The binder covers a surface of the bacterial protein BdrN where two strands offer their backbones for pairing, with hydrophobic side chains between them and, nearby, an exposed phenylalanine among charged residues. The structures and binding effects described here all come from computation, and none has been measured.

Target: MADVSPSWKDWHCYRNPLRVYSPDFDILVSYFNEVYPIIDASDNTERDRFDVCFDNWIKKDYWIKIIHNIEVDLINSSKDEQEFLNTFITWIKEALQHTSVIVVEGNL

Starting binder: QDLEALAQIARIDALGSREEQRRLLVSILRRNKAIVRASPDPELRQRYRRRGRQIYERFEPIAGPGATIESRPAAAARRAAQ

The predicted pose of the binder on its target:
């Protein structure tokens, strides 16, 4: 997959970042950890687990697995969790149409 | 053993309220993340990632983590602006 280095103007036409906080974020962390270890796209080094304190540069192939694992669980999730998770995976699927890497930046 | 991590844990432990502890914890972790972002050295980045993880895990109940989720182009643009 080609690595895209967009111009500043192209990036701004794309969309705003998604901000997620506890408790919604706690739901996601388990799904992120399920695909680790990964090769982090920022420097091509292996990371042993998702890190809430740093940048996690997650490539498209890993996101496909994350989405799949969420979708398998949806029917067994509470209604509120389903609404959040569906919103989240919809956002991720849209972003993946325009990039091969999505960064999860821990706010700590 | 990471002596710097232990020293920072002791600083947080010395504070009298959870609110004060959380404020210092977040300050320490954000400073640590800035070092990782600025370092060109993979070994230094890994050392500081492990340090931050150790400190976070000690205070996980009060940390209240969240995230900003961005496409790679957005993250690259923000990093370049630092």
């Amino acid at each position: 997959m080609a690595d895209v280095s967009p111009s500043w103007k192209d990036w701004h036409c794309y969309r705003n970042p998604l901000r997620v906080y506890s408790p919604d974020f706690d739901i996601l962390v388990s799904y992120f950890n399920e695909v680790y270890p990964i090769i982090d796209a920022s420097d091509n080094t292996e990371r042993d687990r998702f890190d809430v304190c740093f940048d996690n540069w997650i490539k498209k192939d890993y996101w496909i697995k994350i989405i799949h694992n969420i979708e398998v669980d949806l029917i067994n999730s509470s209604k509120d969790e389903q609404e959040f998770l569906n919103t989240f995976i919809t956002w991720i699927k849209e972003a993946l149409q325009h990039t091969s890497v999505i960064v999860v930046e821990g706010n700590l | 053993q990471d002596l710097e991590a232990l020293a920072q844990i002791a600083r947080i432990d010395a504070l009298g309220s959870r609110e004060e502890q959380r404020r210092l914890l977040v300050s320490i972790l954000r400073r640590n993340k800035a070092i990782v972002r600025a370092s060109p050295d993979p070994e230094l980045r890994q050392r500081y990632r492990r340090r931050g993880r150790q400190i976070y895990e000690r205070f996980e109940p009060i940390a209240g983590p969240g995230a900003t989720i961005e496409s790679r182009p957005a993250a690259a643009a923000r990093r370049a602006a630092q």

The binder's second and third helices gather around target F54, while its short strand, residues 66 to 70, pairs with both target strands. Each mutant is made from the baseline, the best design so far, and judged against it.

## Mutant 1: N32Y

Binder N32, on helix 2, only grazes target F54. What does N32Y do?

Prediction: A large gain, and this mutant becomes the baseline. The tyrosine rests against F54, probably burying more of that ring than the small, polar asparagine can.

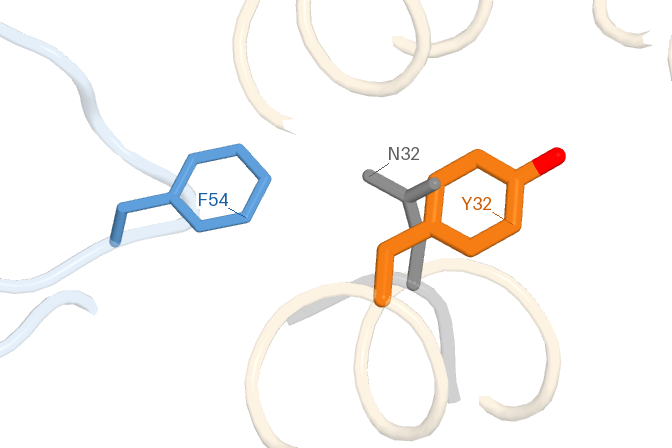
N32Y beside target F54, with the old side chain gray, the new one orange and target residues blue. Dashes in these pictures mark polar contacts in a single prediction; only those that persist from model to model count as bonds in the text.

## Mutant 2: E70F

On the binder strand, E70 touches target W11, forms a salt bridge with R15 and pairs backbones with V103, but lies near the like-charged E105. How does E70F fare?

Prediction: Strongly beneficial, so F70 joins the baseline. The binder shifts, and position 70 now pairs with target L18, its ring in a pocket that includes V20, F25, F32, F88, W91 and V104. Hydrophobic burial likely outweighs the lost salt bridge.

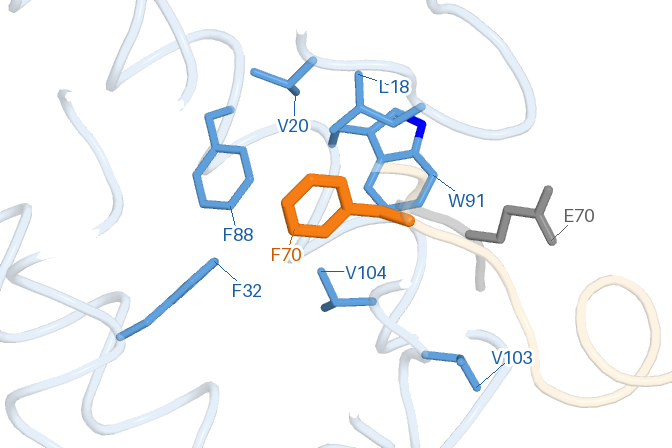
E70F with target L18, V20, F32, F88, W91, V103 and V104.

## Mutant 3: R72D

Binder R72, in the loop after the strand, leans on target H98. What follows when R72D reverses its charge?

Prediction: A large loss. The aspartate meets target T99 instead, and binder I69, P73 and A76 each give up a contact. That rearrangement may matter more than the charge itself.

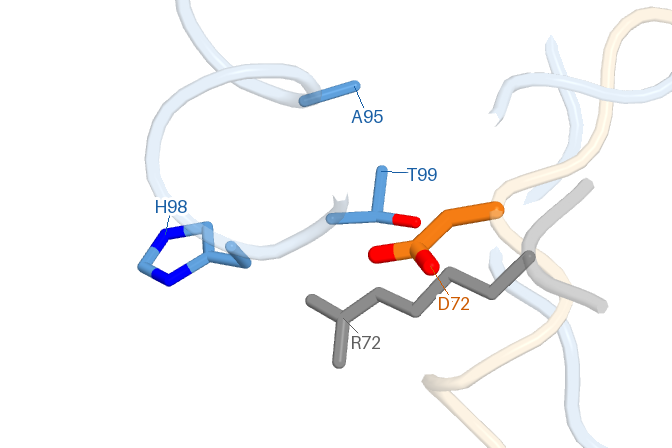
R72D near target A95, H98 and T99.

## Mutant 4: L29K+R37E+R53Q

On the binder helices, L29 touches target L108, R37 forms salt bridges with target D55 and E105, and R53 bridges to target D48. What comes of L29K+R37E+R53Q?

Prediction: The combination is strongly deleterious, and the binder can no longer be placed reliably. An acid facing acids and a charge at a hydrophobic contact are both plausible causes, but the substitutions cannot be separated.

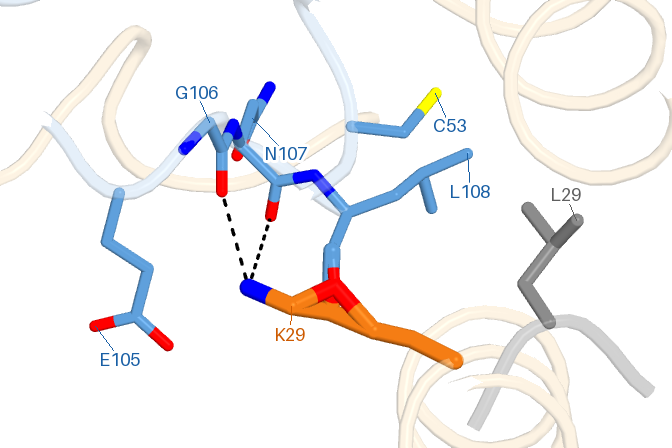
L29K with target C53, E105, G106, N107 and L108.

## Mutant 5: A76L

Binder A76, on helix 4, sits against target V103. What does the extra bulk of A76L bring?

Prediction: A loss. The leucine finds no lasting partner, which suggests that it does not fit where the methyl group does.

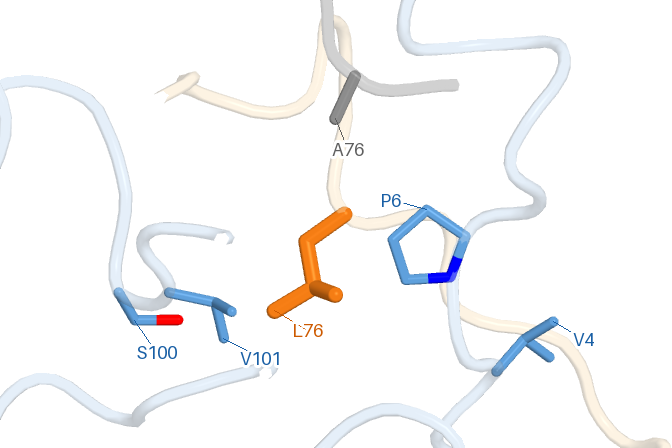
A76L near target V4, P6, S100 and V101, with the old binder overlaid on the new pose.

## Mutant 6: R30M+K33S+A67L

On binder helix 2, R30 brushes target L108 and K33 lies along target F54, while the strand's A67 touches target Y21 and hydrogen-bonds through its backbone to N107. How does R30M+K33S+A67L compare?

Prediction: A large loss results. M30 and S33 keep similar contacts, but L67 disengages and binder I69 leaves target P17 and R19. A loosened strand may be responsible, though no single substitution can be blamed.

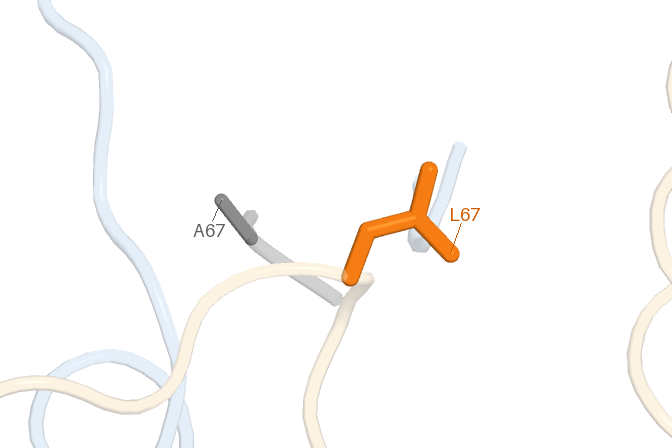
A67L, with the old binder overlaid on the new pose.

## Mutant 7: E20A+T68I+F70T

Binder E20, on helix 2, has no stable partner, T68 pairs with target V20 and touches F25, and binder F70 fills the pocket. What happens with E20A+T68I+F70T?

Prediction: This mutant is deleterious. The binder shifts, putting I68 against target N107 and T70 against target P17, while A20 stays unengaged. Removing the buried ring without adequate compensation is a likely cause.

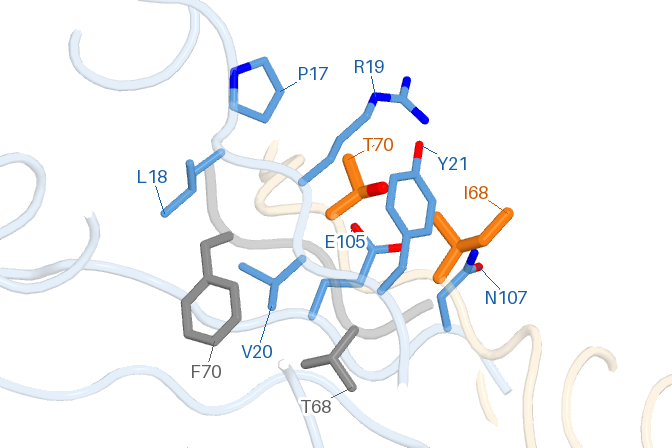
F70T+T68I with target P17 to Y21, E105 and N107, the old binder overlaid on the new pose.

## Mutant 8: I69K+S71M+R72T

Binder I69 lies against target P17, R19 and E105. In the following loop, S71 pairs with target V103 and R72 touches target H98. What is the effect of I69K+S71M+R72T?

Prediction: Neutral, so the baseline stays. K69 keeps those neighbors and adds a salt bridge to target E105, M71 reaches target P17, and T72 hydrogen-bonds to target N16. Perhaps the new polar bonds only repay the cost of displacing water.

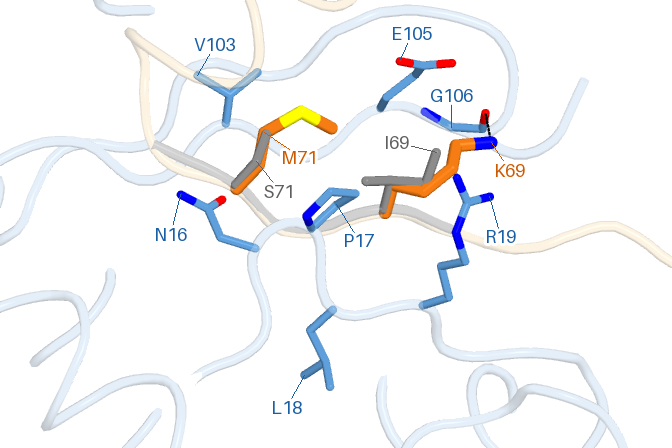
I69K+S71M with target N16 to R19, V103, E105 and G106.

## Mutant 9: A76F

Binder A76 still rests on target V103. What does an aromatic ring, A76F, do here?

Prediction: It brings a loss. The ring reaches target W57, but binder R79 loses its salt bridge to target E105. As with leucine, bulk seems to disturb the seating of helix 4.

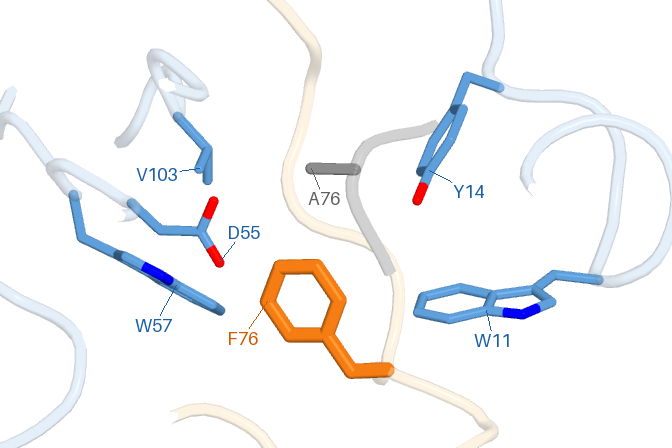
A76F with target W11, Y14, D55, W57 and V103, the old binder overlaid on the new pose.

## Mutant 10: R49N+T68F+F70V

Binder R49, on helix 3, contacts target F54 and the like-charged R47. Binder T68 touches target F25, and F70 occupies the pocket. Where does R49N+T68F+F70V lead?

Prediction: To a loss. F68 nestles among target residues including F25, F32 and F50, but V70 retains only W91 and V104 as side-chain partners, and N49 only F54. The new ring apparently cannot offset the accompanying changes.

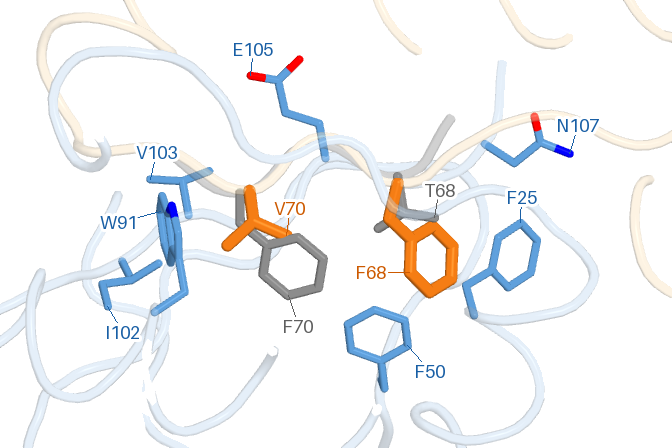
F70V+T68F with target F25, F50, W91, I102, V103, E105 and N107.

## Mutant 11: Y48S

Binder Y48, on helix 3, makes only glancing contact with target F54. Does Y48S matter?

Prediction: It is deleterious. Serine keeps the same faint contact, so the interface offers no explanation. The tyrosine may support the binder's own fold.

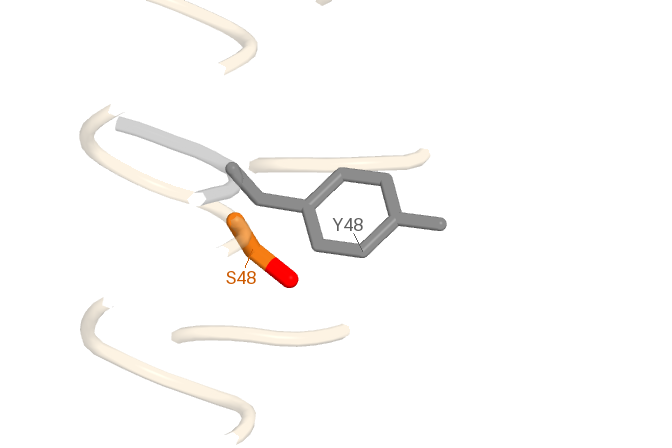
Y48S on the binder.

## Mutant 12: R18A+V36F+T68S

On binder helix 2, R18 has no lasting target contact and V36 meets target F54, while the strand's T68 engages target V20 and F25. What should we expect of R18A+V36F+T68S?

Prediction: A large loss. A18 remains free and S68 keeps its partners, but F36 also reaches target R47, the binder shifts, and its Y32 leaves F54. Crowding around F54 is one possible reading.

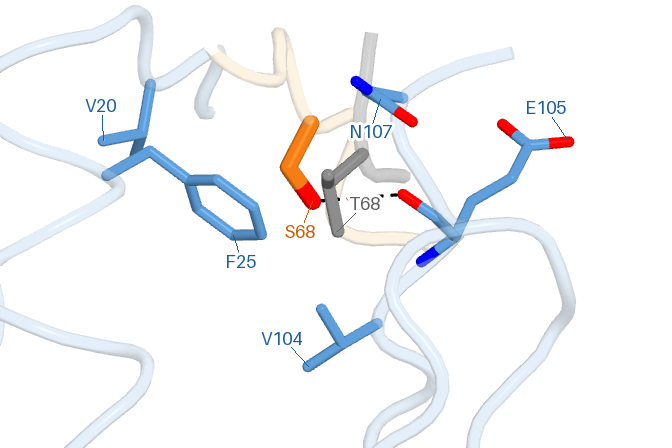
T68S with target V20, F25, V104, E105 and N107.

## Mutant 13: R49L+R53G+Y56R

Along binder helix 3, R49 touches target R47 and F54, R53 bridges to target D48, and Y56 covers target V52 and C53. How does R49L+R53G+Y56R turn out?

Prediction: Strongly deleterious, with no dependable bound arrangement. Glycine removes a salt bridge and can weaken a helix, while arginine brings charge to a nonpolar patch. Any of these could contribute.

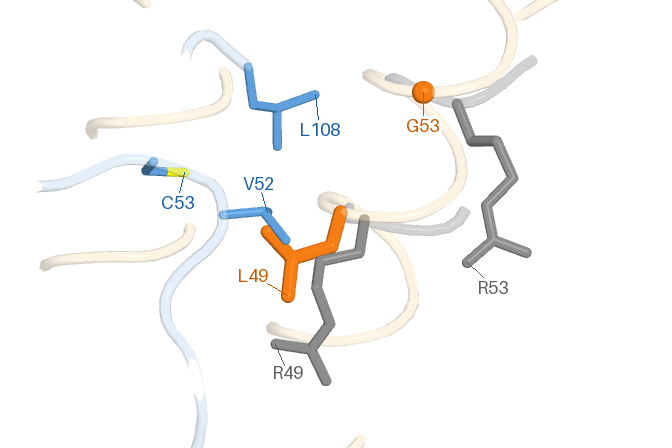
R49L+R53G with target V52, C53 and L108, the old binder overlaid on the new pose.

## Mutant 14: T68I+F70Q+R72D

Binder T68 pairs with target V20, F70 sits in the pocket, and R72 touches target H98. What does T68I+F70Q+R72D give?

Prediction: A large gain, and all three substitutions enter the baseline. The strand regains its starting alignment, with binder I69 against target F88, W91 and V104. I68 lies across target P17, R19 and E105, Q70 pairs with target V103 and hydrogen-bonds to N16, and D72 just skims N16.

In this alignment, glutamine plausibly supplies a polar bond without glutamate's repulsion from target E105. Yet the credit belongs to the set: R72D alone is a large predicted loss, and T68I also appears in a losing combination.

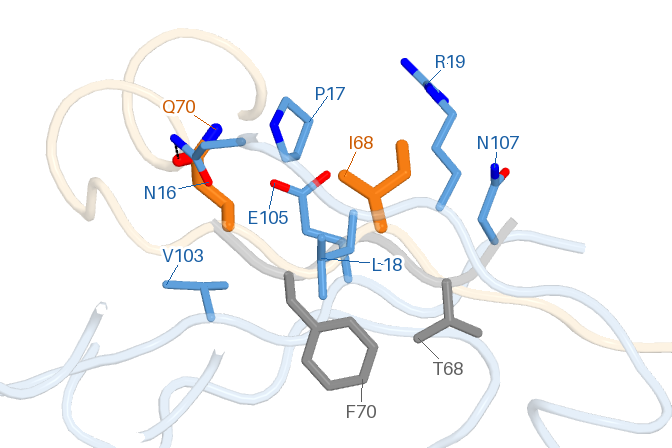
F70Q+T68I with target N16 to R19, V103, E105 and N107.

## Mutant 15: L29M

Binder L29, on helix 2, fits against target C53 and L108. How is the conservative L29M received?

Prediction: As a loss. Methionine keeps both partners and adds target F54, but binder R30 loses its hydrogen bond to the backbone of target L108. Leucine's branched shape may position the helix better.

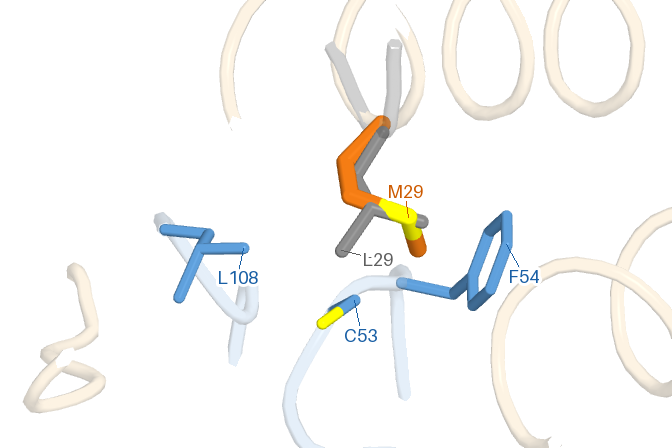
L29M with target C53, F54 and L108.

## Mutant 16: L25M

One turn away, binder L25 makes no persistent target contact. What does L25M change?

Prediction: The substitution is deleterious. Methionine is equally unengaged, yet the same bond from binder R30 to target L108 disappears, suggesting an indirect effect through helix packing.

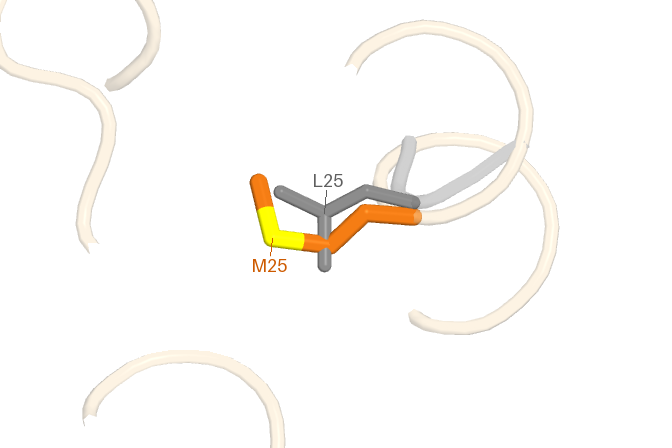
L25M on the binder.

## Mutant 17: A67L

Binder A67 now pairs with target V20 and touches F25. What does A67L do by itself?

Prediction: A loss follows. Leucine adds contacts with target F50 and V104, but binder P65 loses its hydrogen bonds to target S22. The larger side chain may pry the start of the strand away.

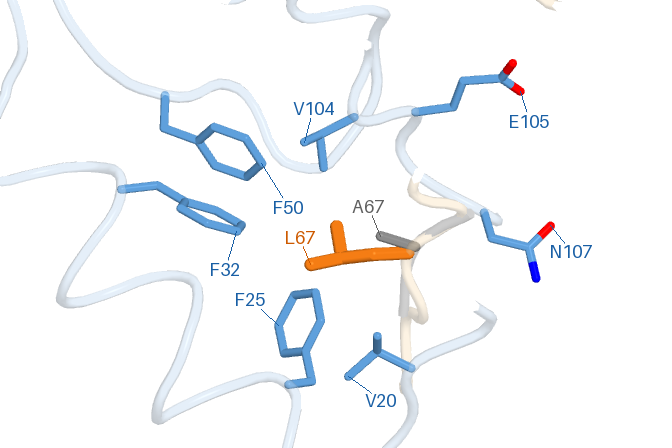
A67L with target V20, F25, F32, F50, V104, E105 and N107.

## Mutant 18: K33W

Binder K33 lies along target F54 and hydrogen-bonds to the backbone of G106. What is the result of K33W?

Prediction: A large loss. Tryptophan contacts target C53 and F54, bonding to the C53 backbone instead. Binder L29 and R30 let go of target L108, and Y32 of F54, so the bulky ring probably displaces its neighbors.

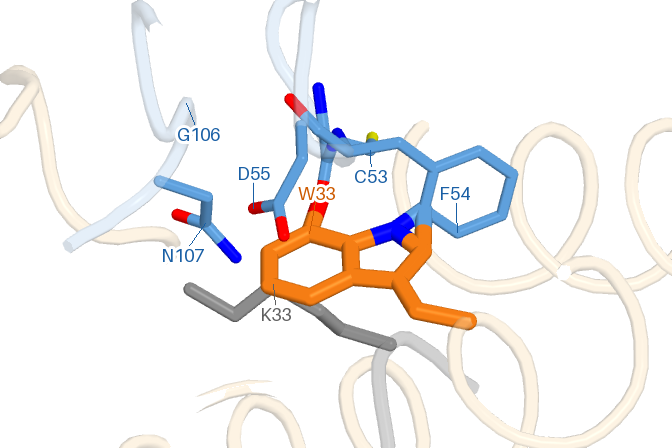
K33W with target C53, F54, D55, G106 and N107.

## The resulting design

The best design overall is mutant 14, a large predicted gain over the start, from which it differs by N32Y+T68I+E70Q+R72D.

Final binder: QDLEALAQIARIDALGSREEQRRLLVSILRRYKAIVRASPDPELRQRYRRRGRQIYERFEPIAGPGAIIQSDPAAAARRAAQ

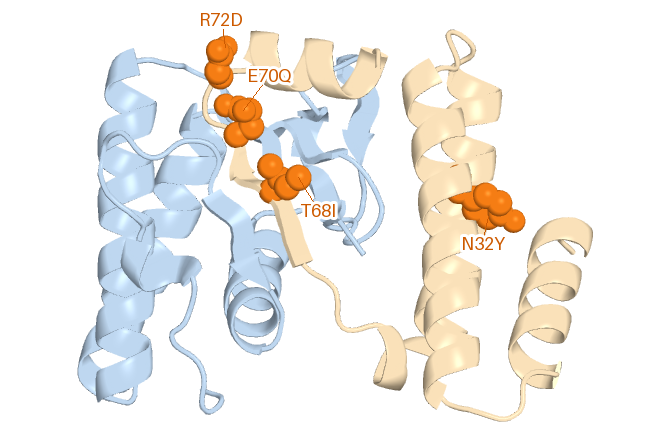
The final complex, with the target pale blue, the binder pale orange and side chains that differ from the start as orange spheres.

## What BdrN wants from a binder

The predictions favor a binder strand that pairs with both target strands and places a hydrophobic side chain against target F88, W91 and V104. Binder F70 does this in one alignment and I69 in another. The preferred arrangement combines a small A67, isoleucines at 68 and 69, and a polar, uncharged Q70, with D72 favored only in that company.

On the binder helices, they favor an aromatic Y32 beside the slimmer K33 and V36 around target F54, with L29 and Y56 covering target C53 and L108. The best design also keeps salt bridges from binder R37, R45 and R53 to the target's acids, though none is tested alone.

The predictions argue against extra bulk at binder positions 33, 67 and 76, and against replacing L25, L29 or Y48, even where direct contact is scant. Above all, they disfavor new contacts that come at the expense of a neighbor's hydrogen bonds or packing.